The target is a membrane-anchored ubiquitin-fold protein from Tracheophyta.

Target sequence: MAAAGQELLELKFRLSDGSDIGPYKYAPATTIATLKESIIAQWPQEKENGPKSVNDMKLINAGKVLENNKTLSESRVPVGELPGGVITMHVVVRPPSTDKGGEKHPSDSSKHNKCSCSIL

Starting nanobody, numbered sequentially along the chain: QVQLVESGGGSVQAGGSLRLSCAASGYTSSLKIMGWFRQAPGKEREGVAALLISAGLTYYADSVKGRFTVSLDNAKNTVYLQMNSLKPEDTALYYCAAISKVSRIGRWSDSDIYWGQGTQVTVSA

Modelled complex:
């Protein structure tokens, strides 16, 4: 009989401040997007402004940025190597969006309520 | 719009078991997390168990780990809470909750959460 036991990967996610989420066990077929959803769901309660979506973070393993649509297996994350090994991935969270309306700040230093009277 | 209907509450002696059900209807394809909260008289509502639908991953409060199991029947859009080895301190009104975006477990804003009406669980010594 084959040793068909579950070959789960035990993953820990290190945040930029050095703290960790996990470890948790994941099947090799788990996509990177699903890992990111798990990180969002487990974001520490005491930290503000965690990532809002999978697109707000990168996962890095062994120096490589993992792609959302690939599984752990497709990303070559080791499976079934040493028993009890915990794989640490690094999480880089995008800062709060600077894209919302960022182009339009009046560069002028004084301007306060002049256009008050547009009648539209 | 999502509606949640709980059932399965009741009274049981300490050491007993109950299984709660929560059927979701409406725009359920948007749901990302389903779970259970409870509120005992005079206490704040607390998270009990949750399930991330995309991965089937489950999360439990420390006070219920090993005794409670959350599960999901995707075909019926129904989440269950199997409660074993019940204790008098498990007595509470149990609420089903569903969330349409992935966010921190246990720290959800009211605007992100669909709530059921609650089902009473009473555990006598």
């Amino acid at each position: 009989m084959a040793a068909a036991g579950q070959e789960l990967l035990e993953l820990k996610f290190r945040l930029s401040d050095g703290s960790d989420i996990g470890p948790y066990k994941y099947a090799p077929a788990t996509t990177i997007a699903t890992l990111k959803e798990s990180i969002i769901a487990q974001w520490p309660q005491e930290k503000e402004n965690g990532p809002k979506s999978v697109n707000d973070m990168k996962l890095i393993n062994a120096g490589k940025v993992l792609e959302n649509n690939k599984t752990l297996s497709e990303s070559r994350v080791p499976v079934g190597e040493l028993p009890g090994g915990v794989i640490t991935m690094h999480v880089v969270v995008r800062p709060p969006s600077t894209d919302k309306g960022g182009e339009k700040h009046p560069s002028d230093s004084s301007k306060h309520n002049k256009c008050s009277c547009s009648i539209l | 719009q999502v509606q949640l209907v709980e059932s399965g509450g009741g009274s049981v002696q300490a050491g007993g078991s109950l299984r709660l059900s929560c059927a979701a209807s409406g725009y359920t394809s948007s749901l990302k997390i389903m779970g259970w909260f409870r509120q005992a008289p005079g206490k704040e509502r607390e998270g009990v168990a949750a399930l991330l639908i995309s991965a089937g991953l489950t999360y439990y409060a420390d006070s219920v780990k090993g005794r409670f199991t959350v599960s999901l029947d995707n075909a019926k859009n129904t989440v269950y809470l199997q409660m074993n080895s019940l204790k008098p301190e498990d007595t509470a009104l149990y609420y089903c909750a569903a969330i349409s975006k992935v966010s921190r477990i246990g720290r959800w804003s009211d605007s992100d959460i669909y709530w059921g009406q609650g089902t009473q669980v009473t555990v006598s010594a």

All structures and binding outcomes here are computed predictions, not measurements.

The first design carries K32R+R104Y, in the binder's CDR1 and CDR3. Put simply, it is predicted to stick less tightly than the starting nanobody. Neither can be placed confidently on the target, so contacts cannot explain the difference.

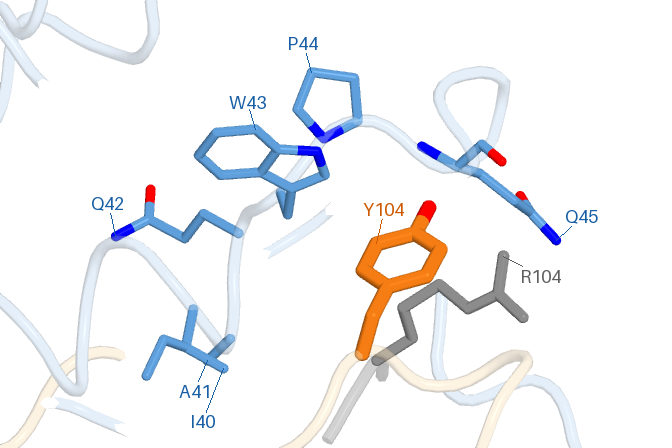
R104Y overlaid near target I40 to Q45, with the old side chain gray, the new one orange and target residues blue. Only one of the repeated predictions is pictured each time, with dashes for its possible hydrogen bonds; a bond that most other predictions lack is treated as absent in the text.

With A55G in CDR2, predicted binding is weaker than for the start. Glycine removes a methyl group and frees the backbone, but the binding geometry remains uncertain.

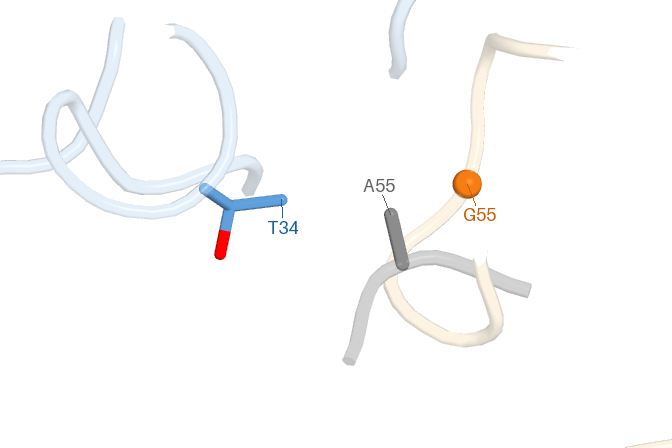
A55G beside target T34.

For S54V+S103T, the model gives impaired binding. Both substitutions introduce β-branching, in CDR2 and CDR3 respectively, and without a reliable pose neither can be singled out.

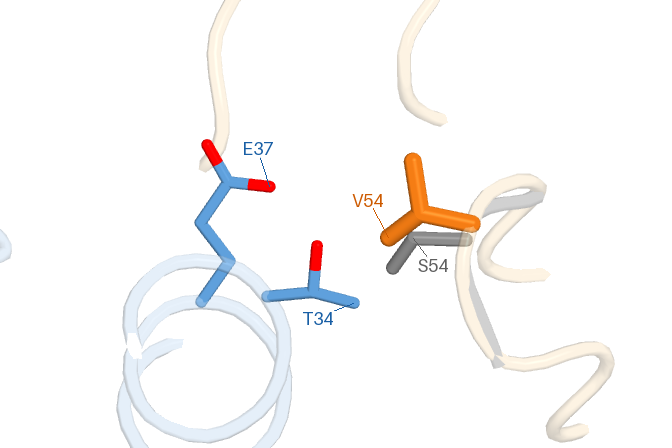
S54V overlaid near target T34 and E37.

L57F+R104G is expected to make the binder hold less tightly. CDR2 gains an aromatic ring while CDR3 loses a long, positive side chain, and there is still no dependable interface to inspect.

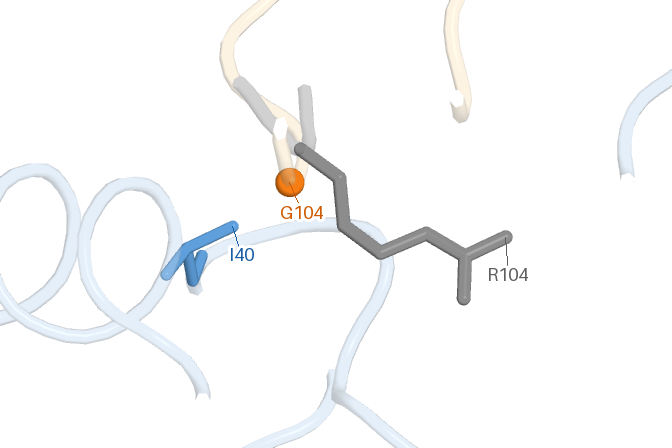
R104G overlaid near target I40.

With I105T+R107L in CDR3, computed binding is weaker than for the start. One hydrophobic position turns polar and one charged position turns hydrophobic, leaving the placement unresolved.

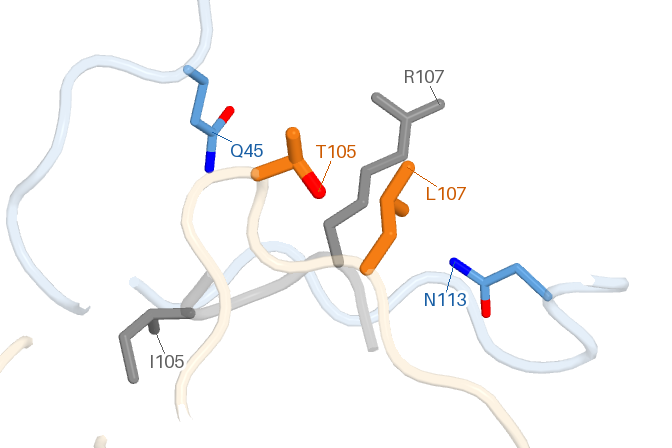
I105T+R107L overlaid near target Q45 and N113.

For R104Y alone, the prediction is essentially unaltered binding, again without a trustworthy pose. This suggests that K32R, alone or in combination, was the liability in the first design. The starting sequence remains the best design so far.

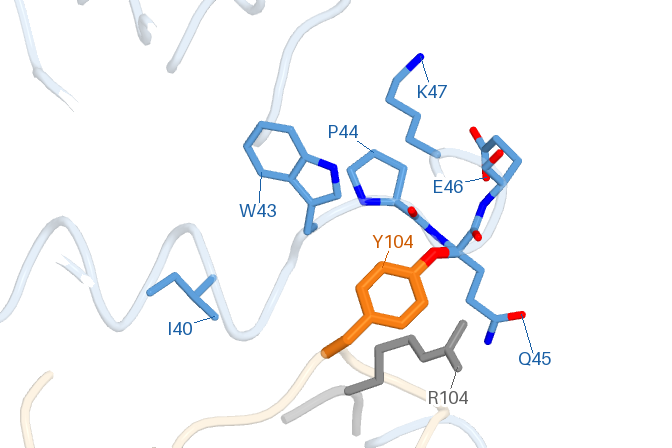
R104Y overlaid near target I40 and W43 to K47.

S54I makes the modelled binder stick less tightly. Both designs with a branched hydrocarbon here have fared worse, hinting that serine's small size or hydroxyl matters, though neither offers reliable contacts to confirm it.

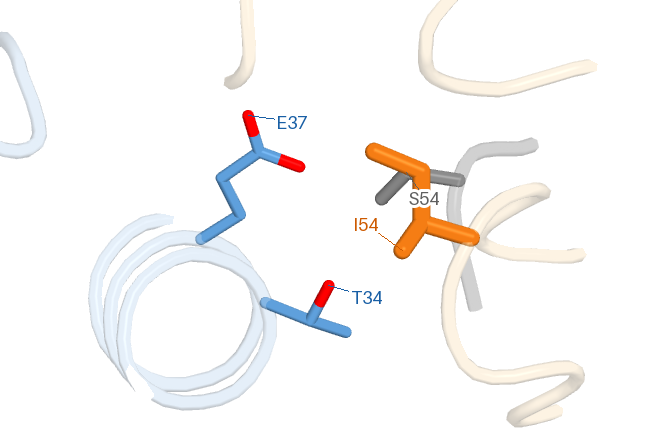
S54I beside target T34 and E37.

With I105F in CDR3, predicted binding is far stronger, and a confident pose appears. Binder F105 packs against A41 and Q42 at the end of a target helix. Its backbone hydrogen-bonds to the backbone of target A41 and to Q45 in the following loop. Isoleucine has the same backbone groups, so the ring probably helps by seating CDR3 where those bonds can form. This becomes the best design so far.

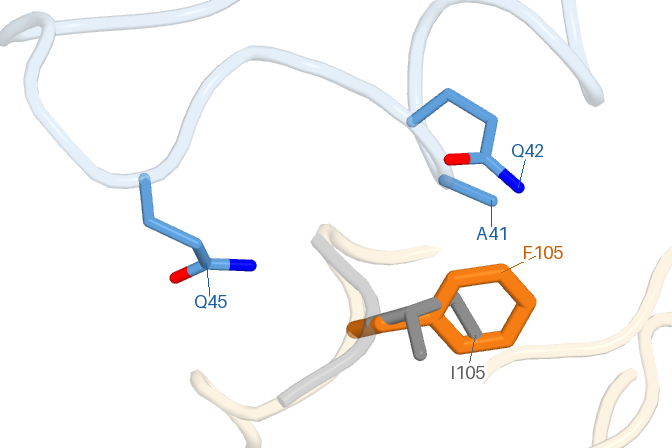
I105F with target A41, Q42 and Q45.

Adding S109G+S111G gives improved binding in the model, and both are kept. Neither CDR3 position makes a steady target contact before or after, and binder F105 actually loses its packing against target Q42. The contacts do not explain the gain; perhaps the glycines ease strain in the loop.

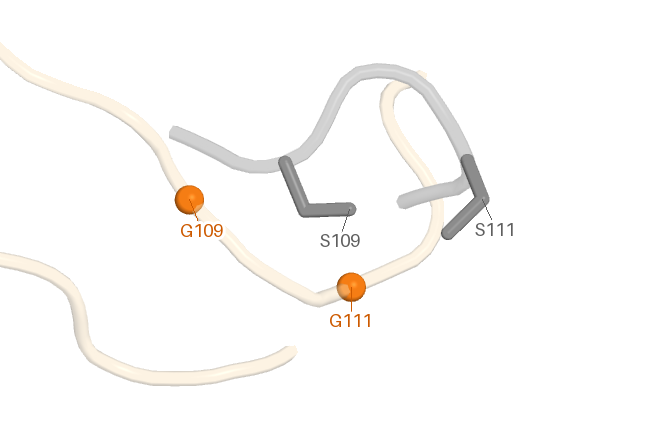
S109G+S111G, with no target residue close enough to draw.

Put simply, L52G is predicted to make the binder stick far less tightly than the best design so far. In CDR2, L52 rests against E37 and S38 on the target helix, and with glycine there the complex is no longer well defined. The leucine seems to provide an essential support, although added backbone flexibility could also contribute. L52 stays.

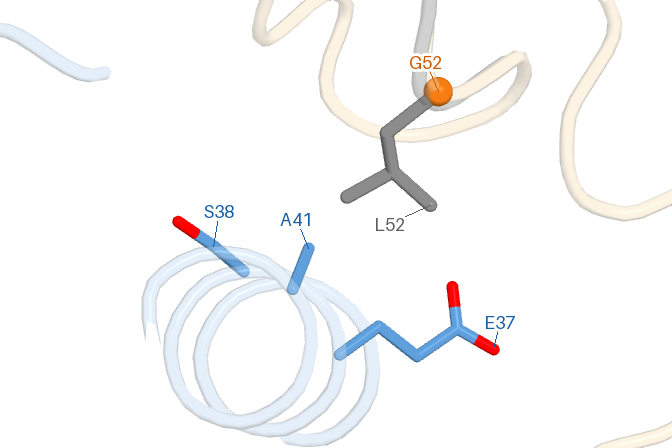
L52G overlaid near target E37, S38 and A41.

With R107W in CDR3, computed binding is far weaker, and the substitution is dropped. Binder R107 only grazes target Q45 and K47, yet tryptophan leaves the placement uncertain. Such light contacts hardly account for so large a loss. A bulky, rigid indole may fit poorly beside this polar target loop, or may disturb CDR3 itself.

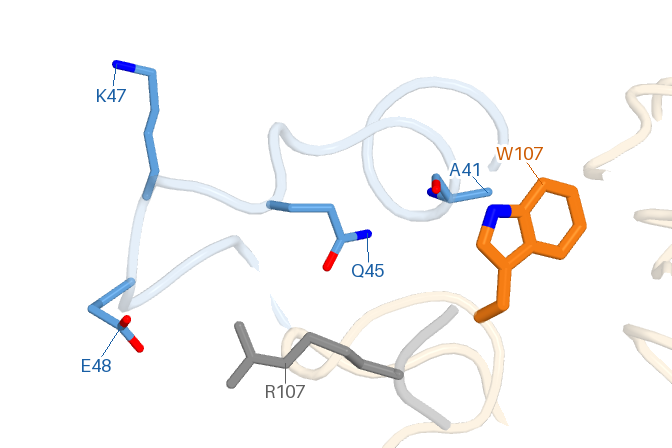
R107W overlaid near target A41, Q45, K47 and E48.

For S103W+R104N, the model returns impaired binding, and neither is kept. Binder position 103 just brushes target I40 and A41 with either side chain. Binder R104 lies against target W43 and Q45 and hydrogen-bonds to the backbone of P44 and K47, whereas the shorter asparagine bonds to the backbone of A41 and W43. The pose shifts, and binder F105 loses its backbone bond to target Q45. Lost reach at 104 is a plausible cause, but the tryptophan may share the blame.

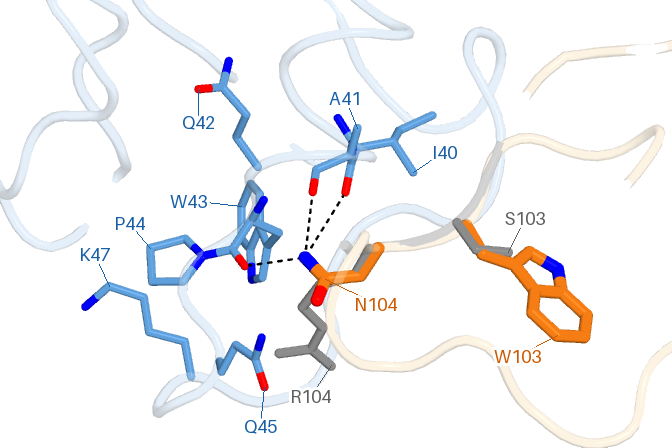
S103W+R104N with target I40 to Q45 and K47.

L57V+V102L is expected to make the binder hold more tightly, and the pair is carried forward. In CDR2, L57 packs against target Y24 and Q42, while valine meets Y26 and Q42, still bridging strand and helix. In CDR3, position 102 contacts target E37 and I40 either way. Binder F105 also regains its packing against target Q42. The smaller residue at 57 may let the surfaces settle together, though the two substitutions are not separated.

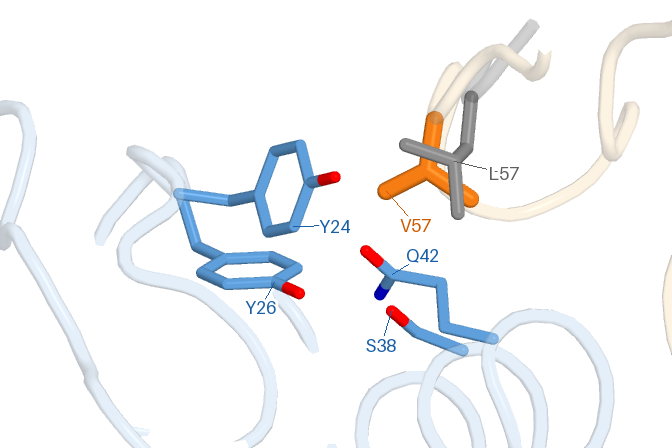
L57V with target Y24, Y26, S38 and Q42.

With V57L+K101E in place, predicted binding is weaker than for the best design so far, which stands. Leucine at 57 trades target Y26 for Y24 and S38 while keeping Q42, and binder R104 gains a hydrogen bond to the backbone of target Q45. Position 101 in CDR3 has no lasting target contact with either charge. The result fits a preference for valine at 57, but the charge reversal could also act at a distance or reshape the loop.

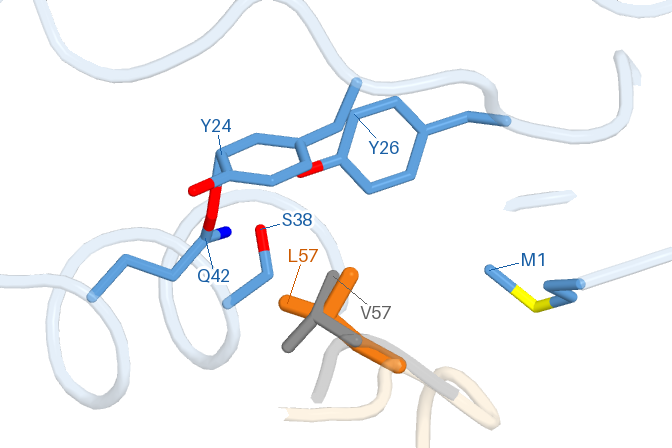
V57L with target Y24, Y26, S38 and Q42.

For L102V+G106F, the prediction is improved binding, and both CDR3 substitutions are kept. Valine at 102 preserves the packing against target E37 and I40. Binder G106 skims target Q45, while phenylalanine there makes no steady target contact. Elsewhere, binder Y59 now packs against target Q45 and binder R107 hydrogen-bonds to it, although binder K32 loses its salt bridge to target E37. Replacing glycine may restrict the loop to a shape that presents its neighbours better, but the return to valine could contribute too.

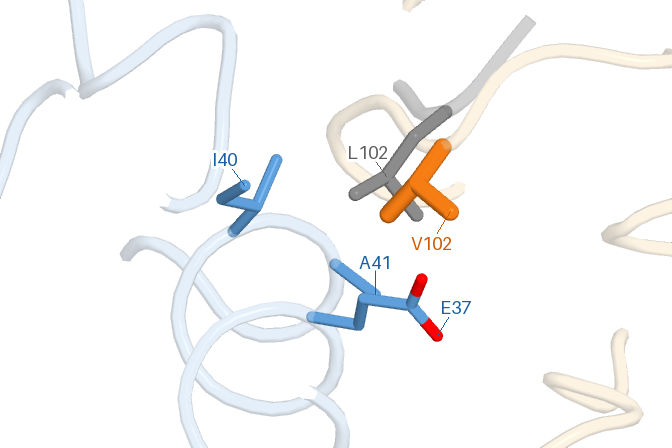
L102V with target E37, I40 and A41.

V57L+F105L makes the modelled binder stick far less tightly, and the pair is discarded. Leucine at 105 keeps the backbone hydrogen bonds and the packing against target A41, but loses Q42. Valine at 57, by now touching target Y24, Y26 and Q42, gives way to a leucine that meets only Y26. The pose shifts, binder Y59 moves from target Q45 to Q42, and the salt bridge from binder K32 to target E37 returns. Those polar bonds apparently cannot make up for poorer packing, though the loss cannot be assigned to either substitution alone.

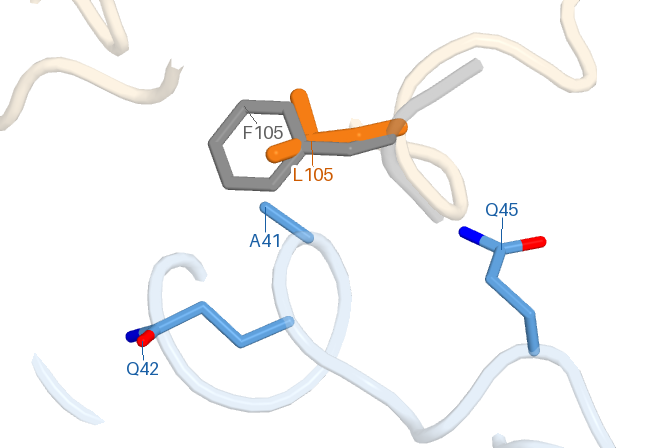
F105L with target A41, Q42 and Q45.

With R104T in place, computed binding is weaker, so arginine stays. Binder R104 stretches along target W43 and Q45, hydrogen-bonding to the backbone of P44, K47 and E48. Threonine still touches W43 but bonds to the backbone of I40 instead. The binder shifts, and its R107 exchanges a hydrogen bond to target Q45 for one to the backbone of K47. As with asparagine, a short polar side chain seems unable to span the target loop in this pose.

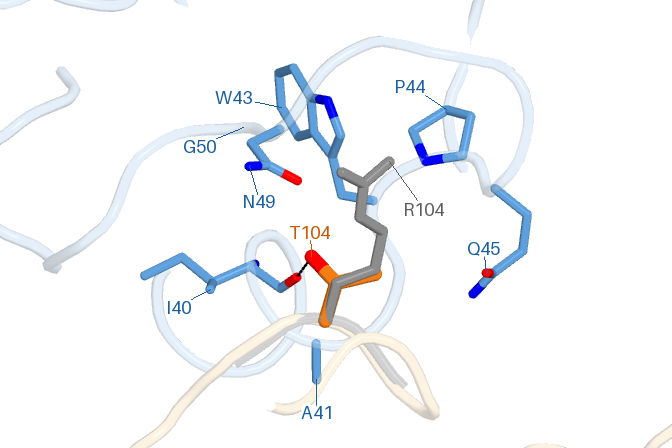
R104T with target I40, A41, W43, P44 and Q45.

The best design overall is the one produced by L102V+G106F. Since position 102 is back to its original valine, it differs from the start by L57V+I105F+G106F+S109G+S111G. It has a confidently modelled interface and is predicted to bind far better than the starting nanobody.

Final sequence: QVQLVESGGGSVQAGGSLRLSCAASGYTSSLKIMGWFRQAPGKEREGVAALLISAGVTYYADSVKGRFTVSLDNAKNTVYLQMNSLKPEDTALYYCAAISKVSRFFRWGDGDIYWGQGTQVTVSA

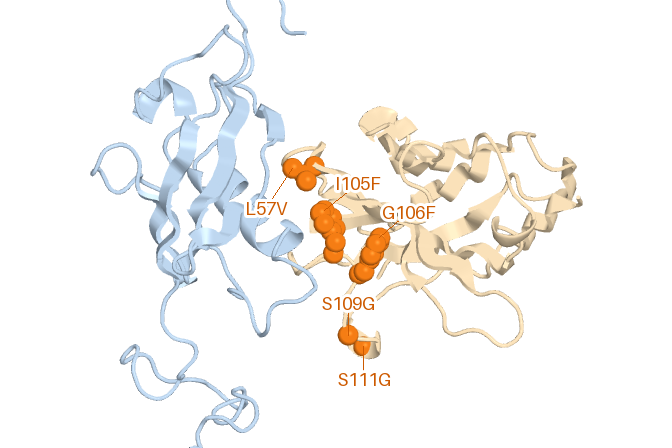
The whole final complex, with the target pale blue, the binder pale orange and side chains that differ from the start as orange spheres.

The predictions favor a binder that covers the target helix from E37 to Q42 and grips the loop that follows. The clearest preference is for phenylalanine at binder position 105, packing against target A41 and Q42 while its backbone makes hydrogen bonds. Beside it, long hydrogen-bond donors suit the target loop: binder R104 reaches along its backbone, and R107 joins binder Y59 around target Q45. An aliphatic residue at binder 102 covers target E37 and I40.

In CDR2, the predictions favor leucine at 52 against the helix and serine at 54, which hydrogen-bonds to target E37 in the final complex. The backbone of binder G56 bonds to target Y24, and a compact valine at 57 fits against Y24, Y26 and Q42. That valine, like F106, G109 and G111, is supported only by paired substitutions.

The changes to avoid, by these predictions, are stripping the side chain from binder position 52, putting tryptophan at 107, shortening 104, and placing a branched hydrocarbon at 54 or glycine at 55. Aliphatic residues at 105 also look less suitable than the ring. The salt bridge from binder K32 to target E37, by contrast, appears dispensable when the helix and loop are well held.